# Design review: an antibody Fv against an acyl carrier protein

An aspartate on a target loop lay at the centre of this site, where both antibody chains met it with hydrogen bonds and nonpolar side chains. The target was an acyl carrier protein from Actinomycetota.

Target sequence: MSEEIQQQLRTFIVEEIFGDSGMEVPADMPLLSGFLDSFGLMQLLNFIEDTYDVAIANREVVDENFASLGAVAAFVGRKLAGKE

Starting Fv: VH: EVQLVESGAEVKKPGASVKVSCKASGYTFTYYFMHWVRQAPGQRLEWMGWIIPEVGGTKYSQKFQDRVTITRDTSASTAYMELSSLRSEDTAIYYCARSGELTLESILEGSSLYIAYWGQGTLVTVSS VL: QSALTQPASVSGSPGQSITISCTGTSSDDVNIDGVSWFQQHPGKAPKLMLYDVSKRPSGVSSRFSGSKSGNTASLTISGLQAEDEADYYCSSIGKHYMWVFGGGTKLTVL

Computed backbone of the complex, before any changes:
Amino acid sequence: MSEEIQQQLRTFIVEEIFGDSGMEVPADMPLLSGFLDSFGLMQLLNFIEDTYDVAIANREVVDENFASLGAVAAFVGRKLAGKE
Amino acid sequence: EVQLVESGAEVKKPGASVKVSCKASGYTFTYYFMHWVRQAPGQRLEWMGWIIPEVGGTKYSQKFQDRVTITRDTSASTAYMELSSLRSEDTAIYYCARSGELTLESILEGSSLYIAYWGQGTLVTVSS
Amino acid sequence: QSALTQPASVSGSPGQSITISCTGTSSDDVNIDGVSWFQQHPGKAPKLMLYDVSKRPSGVSSRFSGSKSGNTASLTISGLQAEDEADYYCSSIGKHYMWVFGGGTKLTVL
């Protein structure tokens, strides 16, 4: 589940945000240190909310949850587990 | 202080390649895009592409994608731009440039990425 | 044919205000809310004057200000001085993190 979520997020970032299917995005790649701006972050949040049918509060948009691809995947996994 | 120091001027013949270096200091090299932008004499600025130094991922302008290669050496805090199959119209000053700082607060307030710091430029002259 | 259009030249007298426009074209994926402005003197690298339309980096005079209306961003220079004579470029990020520069505007101080 977490690895499947991570791959879906990677595909979205590479193909929709950066527009380059050849780019690597390792699980530990920093996202919030200078590579996503407000537009890129909004695209990512919208994708997560639509794809996984979860709501993301502004308070939850913090480094712990969004620092890297792996962190985002784990966060989404926690949101999905909490829906049960 | 952020500093970007480029390699010295180059003179090349048509058909050759050139590789320009950009040594960065005063910041964490892997945290920011590095861009390459050129300017032919008396002409406008042209964006060529960028690299994400942490992972080496690149994006190229459509005009240059068949001839430009942007790379980096993270242990040397240095980015490189190589342009192949040079023509006389490739005579230009080639700049490296770093993206500006963003904070999570500024991103949540709507800030966009931007280019902030520039190298001194490298003149590449292509003549027969 | 840039996605950002600037006038080729503008002029003003010392002490006056001038405005340079930067307009997104109709087919653009350019974010006008993210426009930056650069000043370039002959033989020098560009210098960032404004970003995010109106934000001024440290060390840039308050005589330089920015605004937008619709799909046009504007750079205004008040209290025009001789050293303001330079080329001015707007720039923004486009779709898929592709950058675009305007064609540049030559400012002459008469």

Binder residues carry H: or L: for the heavy or light chain, and target residues have no prefix. Numbering is sequential along each chain. All structures and outcomes were computed, and none was confirmed by experiment.

At the start, CDR-H3 covered that aspartate, D37, along with S38, and reached L32, L41, V61 and V62. CDR-H1 and CDR-H2 faced a hydrophobic patch of F18, M23, M29 and F35, while CDR-L3 spanned E16 to G19 and D37. Each variant was made from, and compared with, the best design so far, called the reference.

## 1. H:S112G and L:M98K

H:S112 in CDR-H3 only grazed D37, and L:M98 in CDR-L3 had no consistent target contact. The two substitutions were predicted to compromise affinity severely, and the starting design remained the reference. The variant could not be placed reliably, so contacts offered no explanation. Extra flexibility or a new charge may have disturbed the loops.

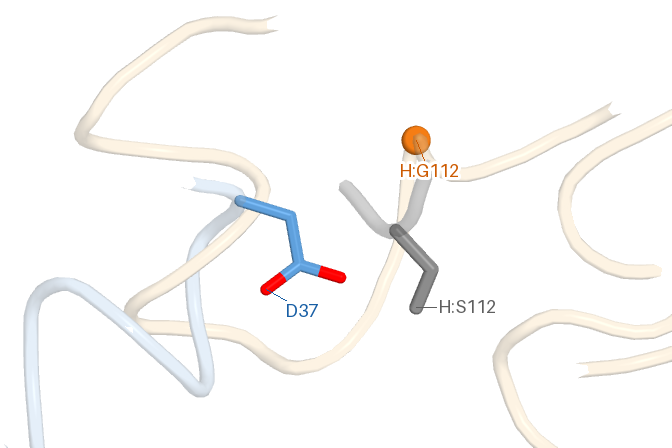
H:S112G beside D37, with the variant laid onto the reference pose, the old side chain in gray, the new residue in orange and the target in blue. These views use one predicted model apiece and draw its polar contacts as dashes; the text counts only contacts that most of the models share.

## 2. H:Y32F and H:I52F

H:Y32 in CDR-H1 brushed F35, while H:I52 in CDR-H2 rested against F18, M23, M29 and F35. The computed call was better binding, and this variant became the reference.

H:F52 lay against M29 and F35, and H:F32 skimmed S33. Nearby, H:Y31 gained P30 and H:E54 gained M29, although H:V55 exchanged M29 for E24 and L:Y97 lost its bond to the D37 backbone. An aromatic ring plausibly suited the methionine and phenylalanine, but neither substitution was tested alone.

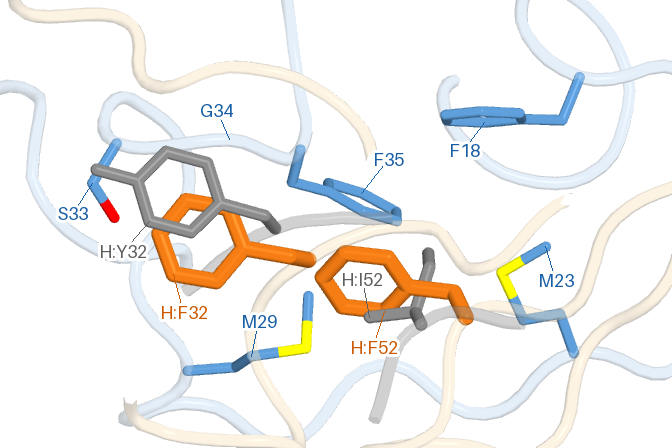
H:I52F and H:Y32F with F18, M23, M29, S33, G34 and F35.

## 3. H:F33I and H:I107N

H:F33 in CDR-H1 contacted F18 and F35. H:I107 in CDR-H3 sat among L32, D37, S38 and L41, with its backbone bonded to S38. With both replaced, recognition was expected to deteriorate sharply, and the pair was dropped. No dependable pose emerged. Removing an aromatic ring, putting a polar amide beside two leucines, or both could have been responsible.

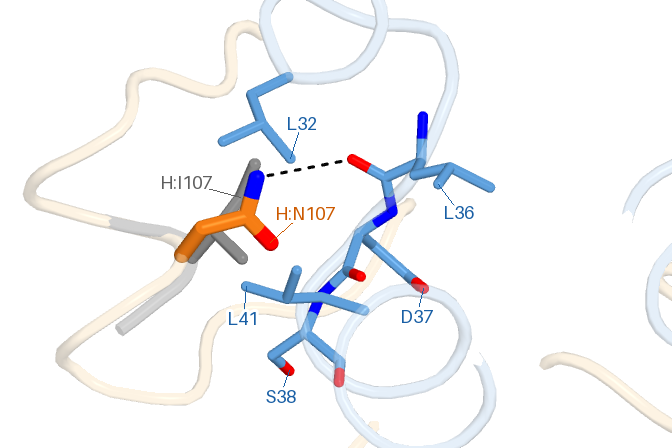
H:I107N with L32, L36, D37, S38 and L41.

## 4. H:G56R

H:G56 in CDR-H2 made no lasting contact with the target. Modelling the substitution suggested better binding, and it was carried forward. The arginine found no stable partner either, but H:Y31 and H:V55 gained M29, H:L113 gained G34, and H:V55 released P26. The benefit may have been indirect, since replacing glycine restricts the shapes a loop can adopt.

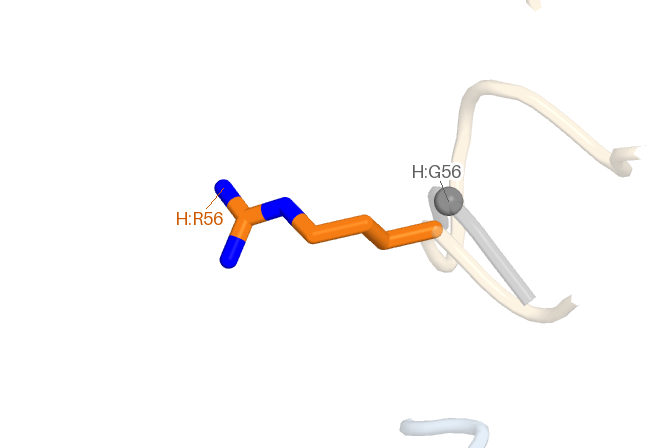
H:G56R, with no target residue near enough to be drawn.

## 5. H:L102F and L:Y97F

H:L102 in CDR-H3 leaned on D37 and shared a backbone hydrogen bond with S33. L:Y97 in CDR-L3 contacted I17 and F18 and hydrogen-bonded to D37. Predicted binding after these substitutions was far weaker, and the reference stood.

Neither phenylalanine held a steady contact, and H:I107 lost D37. A bulkier ring at H:102 or the missing hydroxyl at L:97 might have unsettled the fit, but their effects could not be separated.

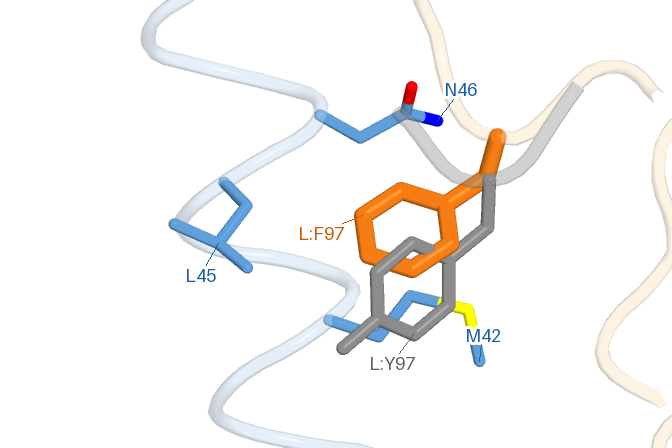
L:Y97F with M42, L45 and N46, the reference laid onto the variant's pose.

## 6. H:F33Y and H:G100A

H:F33 lay against F18 and F35, and H:G100 in CDR-H3 scarcely reached S33. Versus the reference, this variant was predicted to be the stronger binder, and both substitutions were kept.

H:Y33 gave up F18 but stayed against F35 and hydrogen-bonded to its backbone, while H:A100 only brushed S33 and G34. H:V55 and L:H96 gained bonds to the backbones of E24 and G19, respectively. The added hydroxyl offered a plausible explanation, satisfying a backbone group while the ring stayed packed, though alanine may also have steadied CDR-H3.

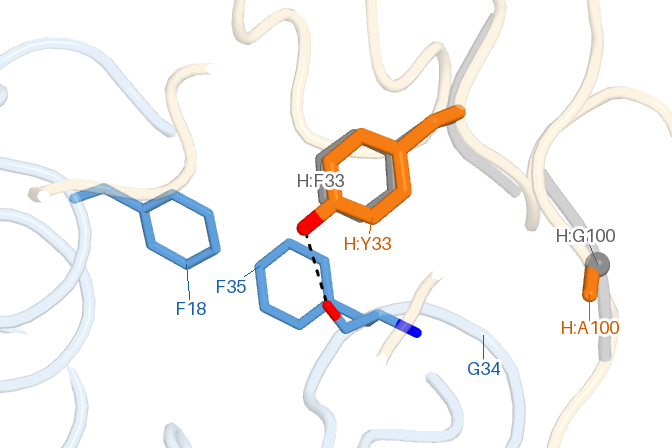
H:F33Y and H:G100A with F18, G34 and F35.

## 7. H:S99Q and H:S112A

Both CDR-H3 serines made marginal contacts, H:S99 with G34 and H:S112 with D37 and S38. The pair reduced predicted affinity and was set aside. H:Q99 gained a hydrogen bond to the G34 backbone and H:A112 kept the same faint contacts, so the interface did not explain the loss. An extra hydrogen bond was no guarantee of improvement.

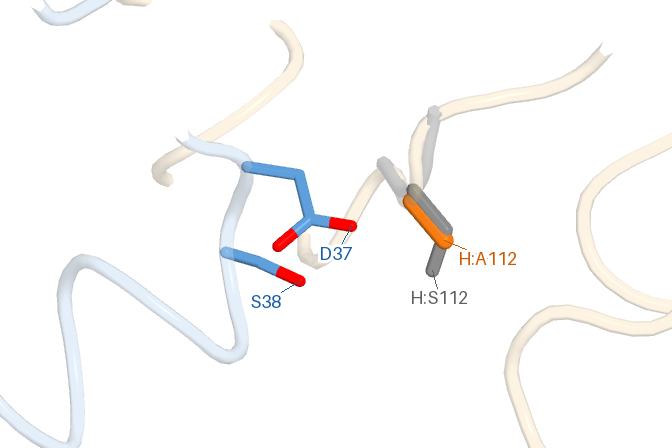
H:S112A beside D37 and S38.

## 8. H:L102P and H:L113P

Both CDR-H3 leucines pressed against D37 and made hydrogen bonds through their backbones, H:L102 to S33 and H:L113 to D37. H:L113 also touched G34. The computed call was much worse binding, leaving the reference in place.

H:P102 touched G34 and H:P113 touched D37, but both hydrogen bonds disappeared. Proline lacks an amide hydrogen and constrains the main chain, which probably suited neither position, although the two were only tested together.

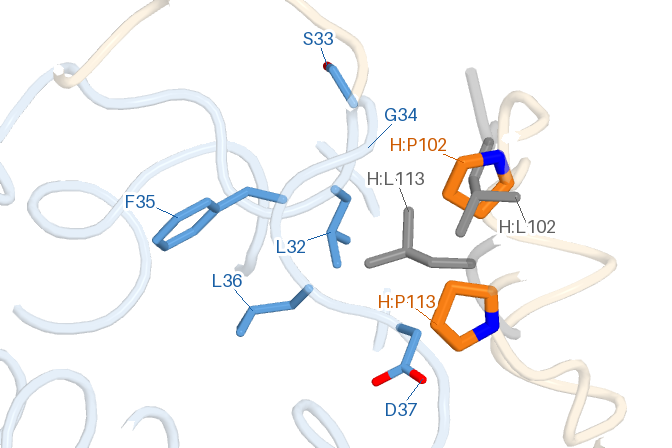
H:L113P and H:L102P along the target stretch from L32 to D37.

## 9. H:E54I

H:E54 in CDR-H2 rested on P26 and M29. With isoleucine there, recognition was expected to continue essentially unaltered, and the reference kept its glutamate. H:I54 touched the same two residues, while H:Y31 lost M29 and H:F32 lost G34. The position apparently supplied modest packing that did not depend on charge.

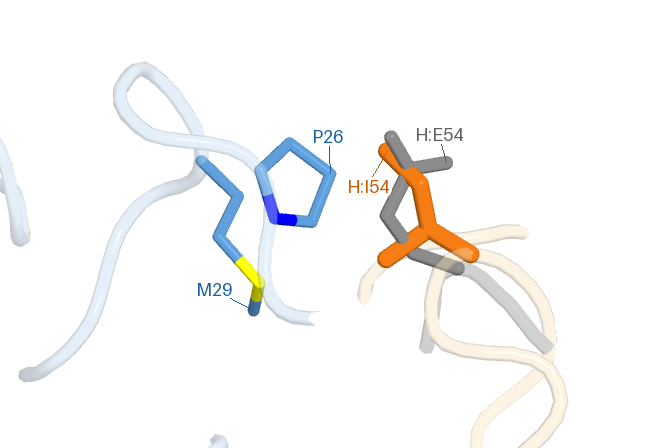
H:E54I beside P26 and M29.

## 10. H:Y33V and H:L113E

H:Y33 held F35 through packing and a hydrogen bond, and H:L113 covered G34 and D37. Modelling the pair suggested far poorer binding, so neither was retained.

H:V33 lost F35 and merely grazed G34, and H:Y31 and H:F32 lost contacts too. H:E113 kept the backbone bond to D37 but placed one carboxylate against another. Lost aromatic packing and charge repulsion were both credible causes.

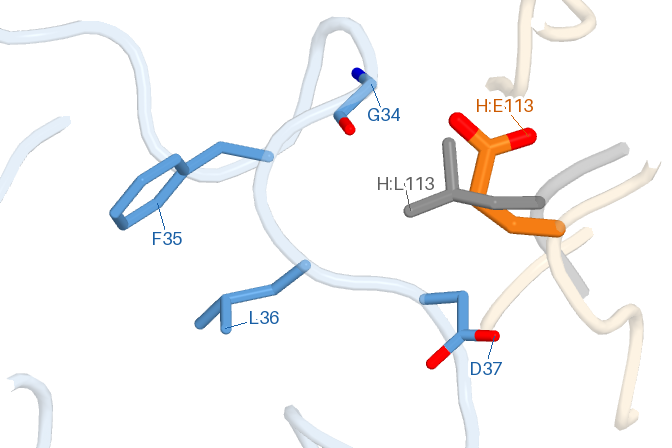
H:L113E with G34, F35, L36 and D37.

## 11. H:E101Q and H:G110D

In CDR-H3, H:E101 lightly touched S33, and the backbone of H:G110 hydrogen-bonded to S38. Computed binding afterwards was about the same, and the reference was unchanged. H:Q101 still skimmed S33, while H:D110 lost the bond and only brushed S38. That bond seemed dispensable, unless the other substitution compensated for it.

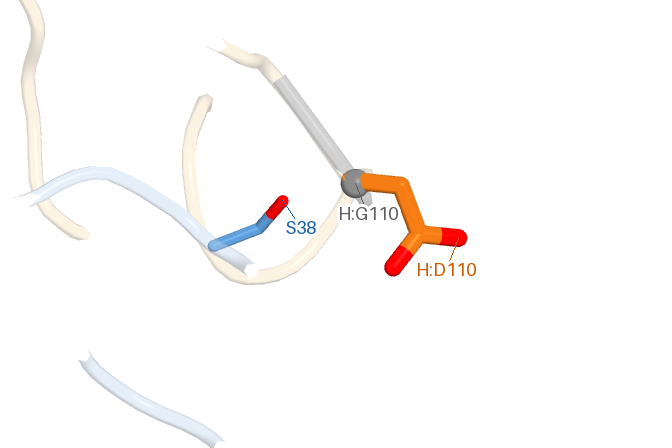
H:G110D beside S38.

## 12. H:E54V and L:Y97N

H:E54 contacted P26 and M29. L:Y97 lay against I17, F18 and D37, with hydrogen bonds to D37 and the G40 backbone. Against the reference, the variant was modelled as a roughly equal binder and was not adopted.

H:V54 kept only M29 and L:N97 only F18. The tyrosine's extensive contacts therefore appeared to matter less than they looked, although an offsetting gain from valine could not be excluded.

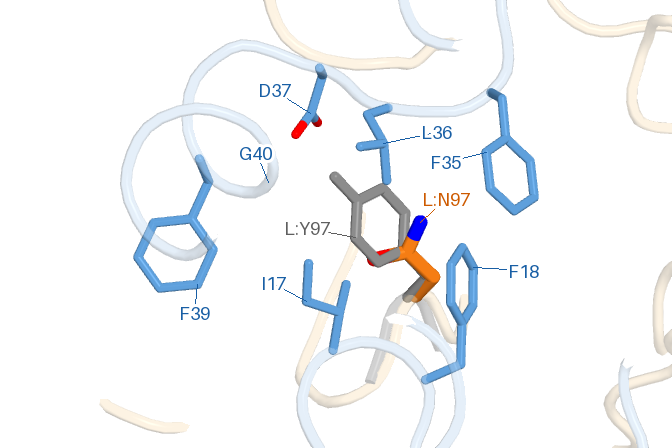
L:Y97N with I17, F18, D37, G40 and neighbouring target residues.

## 13. H:G57K and H:L102I

H:G57 in CDR-H2 just reached M23, while H:L102 contacted D37 and bonded to the S33 backbone. These substitutions were predicted to cut affinity sharply and were discarded.

H:K57 settled against M23, which H:W50 lost. H:I102 retained D37 but not the S33 bond. Isoleucine branches next to the backbone and may have distorted it, or lysine may have disrupted packing around M23.

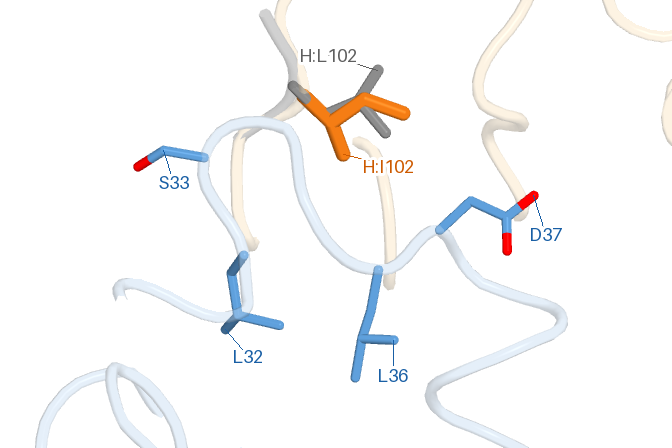
H:L102I with L32, S33, L36 and D37.

## 14. H:Y33K and H:L102G

H:Y33 engaged F35, and H:L102 bridged S33 and D37. The call on predicted binding was far worse, and the reference held.

The pose shifted, with H:K33 forming a salt bridge to D37 and a hydrogen bond to the I17 backbone, and H:G102 only grazing S38. The new charge pair apparently could not make up for the packing and hydrogen bonds of the two original residues.

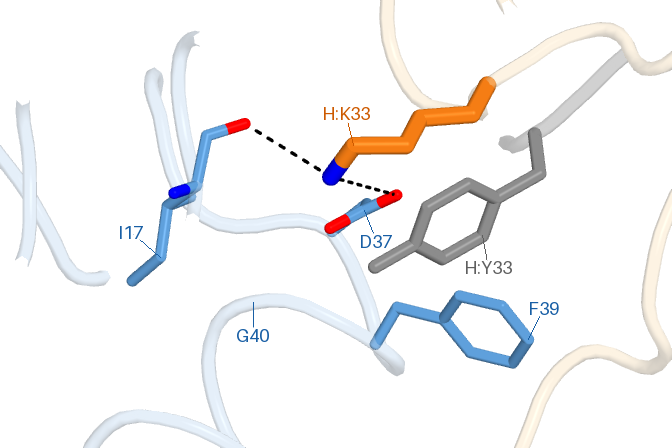
H:Y33K with I17, D37, F39 and G40, the reference laid onto the variant's pose.

## 15. H:Y33W

H:Y33 sat against F35 and bonded to its backbone. With tryptophan in its place, recognition was expected to deteriorate, so tyrosine stayed.

H:W33 reached F18, M23 and F35 and bonded to the G34 and F35 backbones. Despite further gains elsewhere, H:E54 lost P26, H:V55 lost F35 and L:H96 lost its bond to G19. The larger ring may have won its contacts at its neighbours' expense.

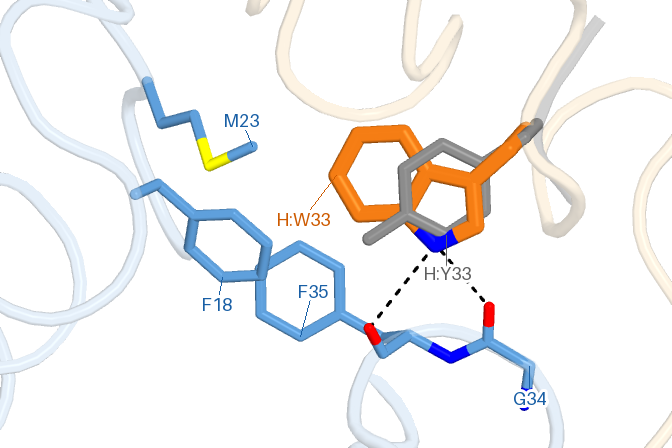
H:Y33W with F18, M23, G34 and F35.

## 16. H:A100S

H:A100 made only glancing contact with S33 and G34. Modelling serine there suggested essentially unchanged binding, and alanine was retained. H:S100 made the same light contacts, so either small side chain seemed acceptable, with the hydroxyl finding no partner on the target.

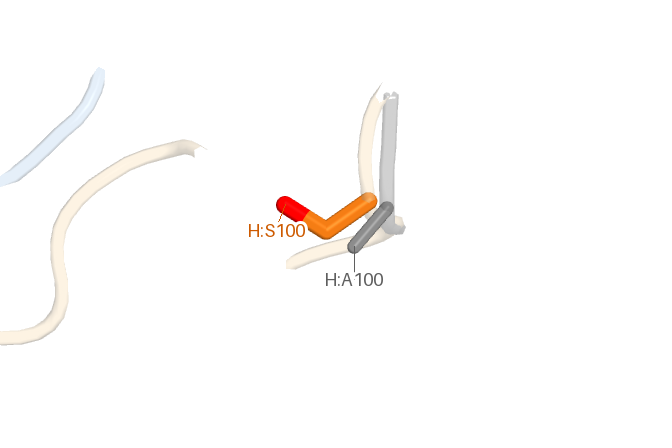
H:A100S, with no target residue close enough to appear.

## 17. H:I107A and L:Y97W

H:I107 nestled among L32, D37, S38 and L41, while L:Y97 touched I17 and F18 and bonded to D37 and G40. Predicted binding after the pair was much weaker, and it was not kept.

H:A107 barely reached D37 and S38. L:W97 packed broadly against I17, F18, L36, D37 and G40 but made no hydrogen bonds. Because variant 12 had tolerated losing those bonds, reduced packing at H:107 or the bulk of tryptophan seemed the likelier cause.

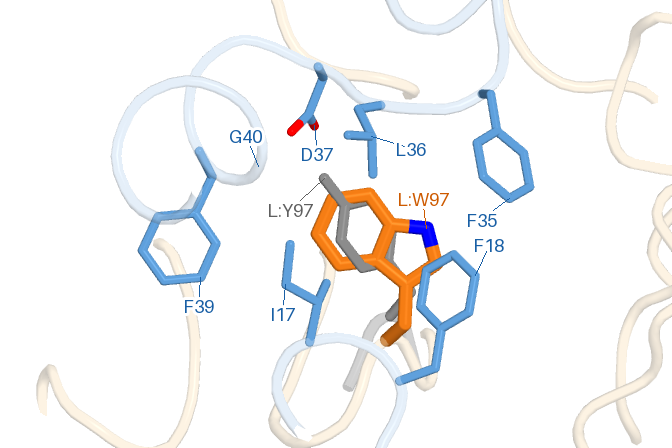
L:Y97W with I17, F18, L36, D37, G40 and neighbouring target residues.

## The resulting design and the target's preferences

The best design was variant 6, carrying H:Y32F, H:F33Y, H:I52F, H:G56R and H:G100A. It was predicted to bind far better than the start, with a confidently modelled interface.

Final Fv: VH: EVQLVESGAEVKKPGASVKVSCKASGYTFTYFYMHWVRQAPGQRLEWMGWIFPEVRGTKYSQKFQDRVTITRDTSASTAYMELSSLRSEDTAIYYCARSAELTLESILEGSSLYIAYWGQGTLVTVSS VL: QSALTQPASVSGSPGQSITISCTGTSSDDVNIDGVSWFQQHPGKAPKLMLYDVSKRPSGVSSRFSGSKSGNTASLTISGLQAEDEADYYCSSIGKHYMWVFGGGTKLTVL

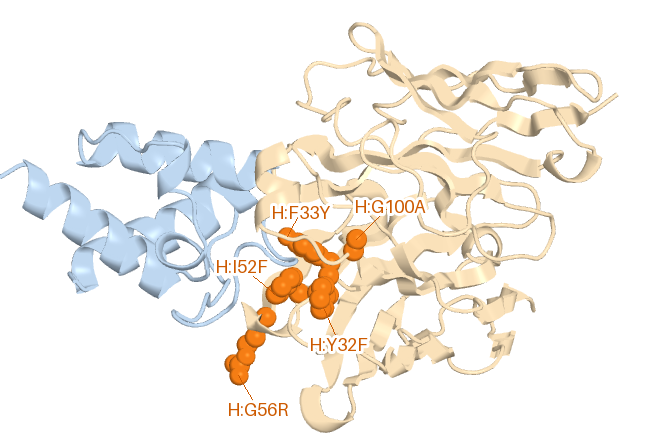
The whole final complex, with the target in pale blue, the binder in pale orange and side chains that differ from the start as orange spheres.

The predictions favored aromatic residues of moderate size against M29 and F35: phenylalanine at H:52 and tyrosine at H:33, where it also bonded to the target backbone. Each arrived with a second substitution, but tyrosine beat tryptophan in a direct comparison. Arginine at H:56 was the only isolated improvement, and it apparently acted indirectly.

Around D37 and S38, the predictions favored keeping the aliphatic H:L102, H:I107 and H:L113, together with the backbone bonds from H:102 to S33 and from H:113 to D37. Every variant that altered one of these residues fared far worse, although each carried two substitutions. H:W50, H:V55, H:S111 and L:H96 also lined the interface but were never varied. There was more latitude at H:54, H:100, H:101 and H:110, and L:97 accepted asparagine in one pairing.

The changes to avoid, on this computed evidence, were nonaromatic or oversized residues at H:33, prolines where the CDR-H3 backbone bonded to the target, an acid at H:113 beside D37, and small or polar residues at H:107. Preserving the fit of neighbouring loops appeared to matter more than adding contacts at any one position.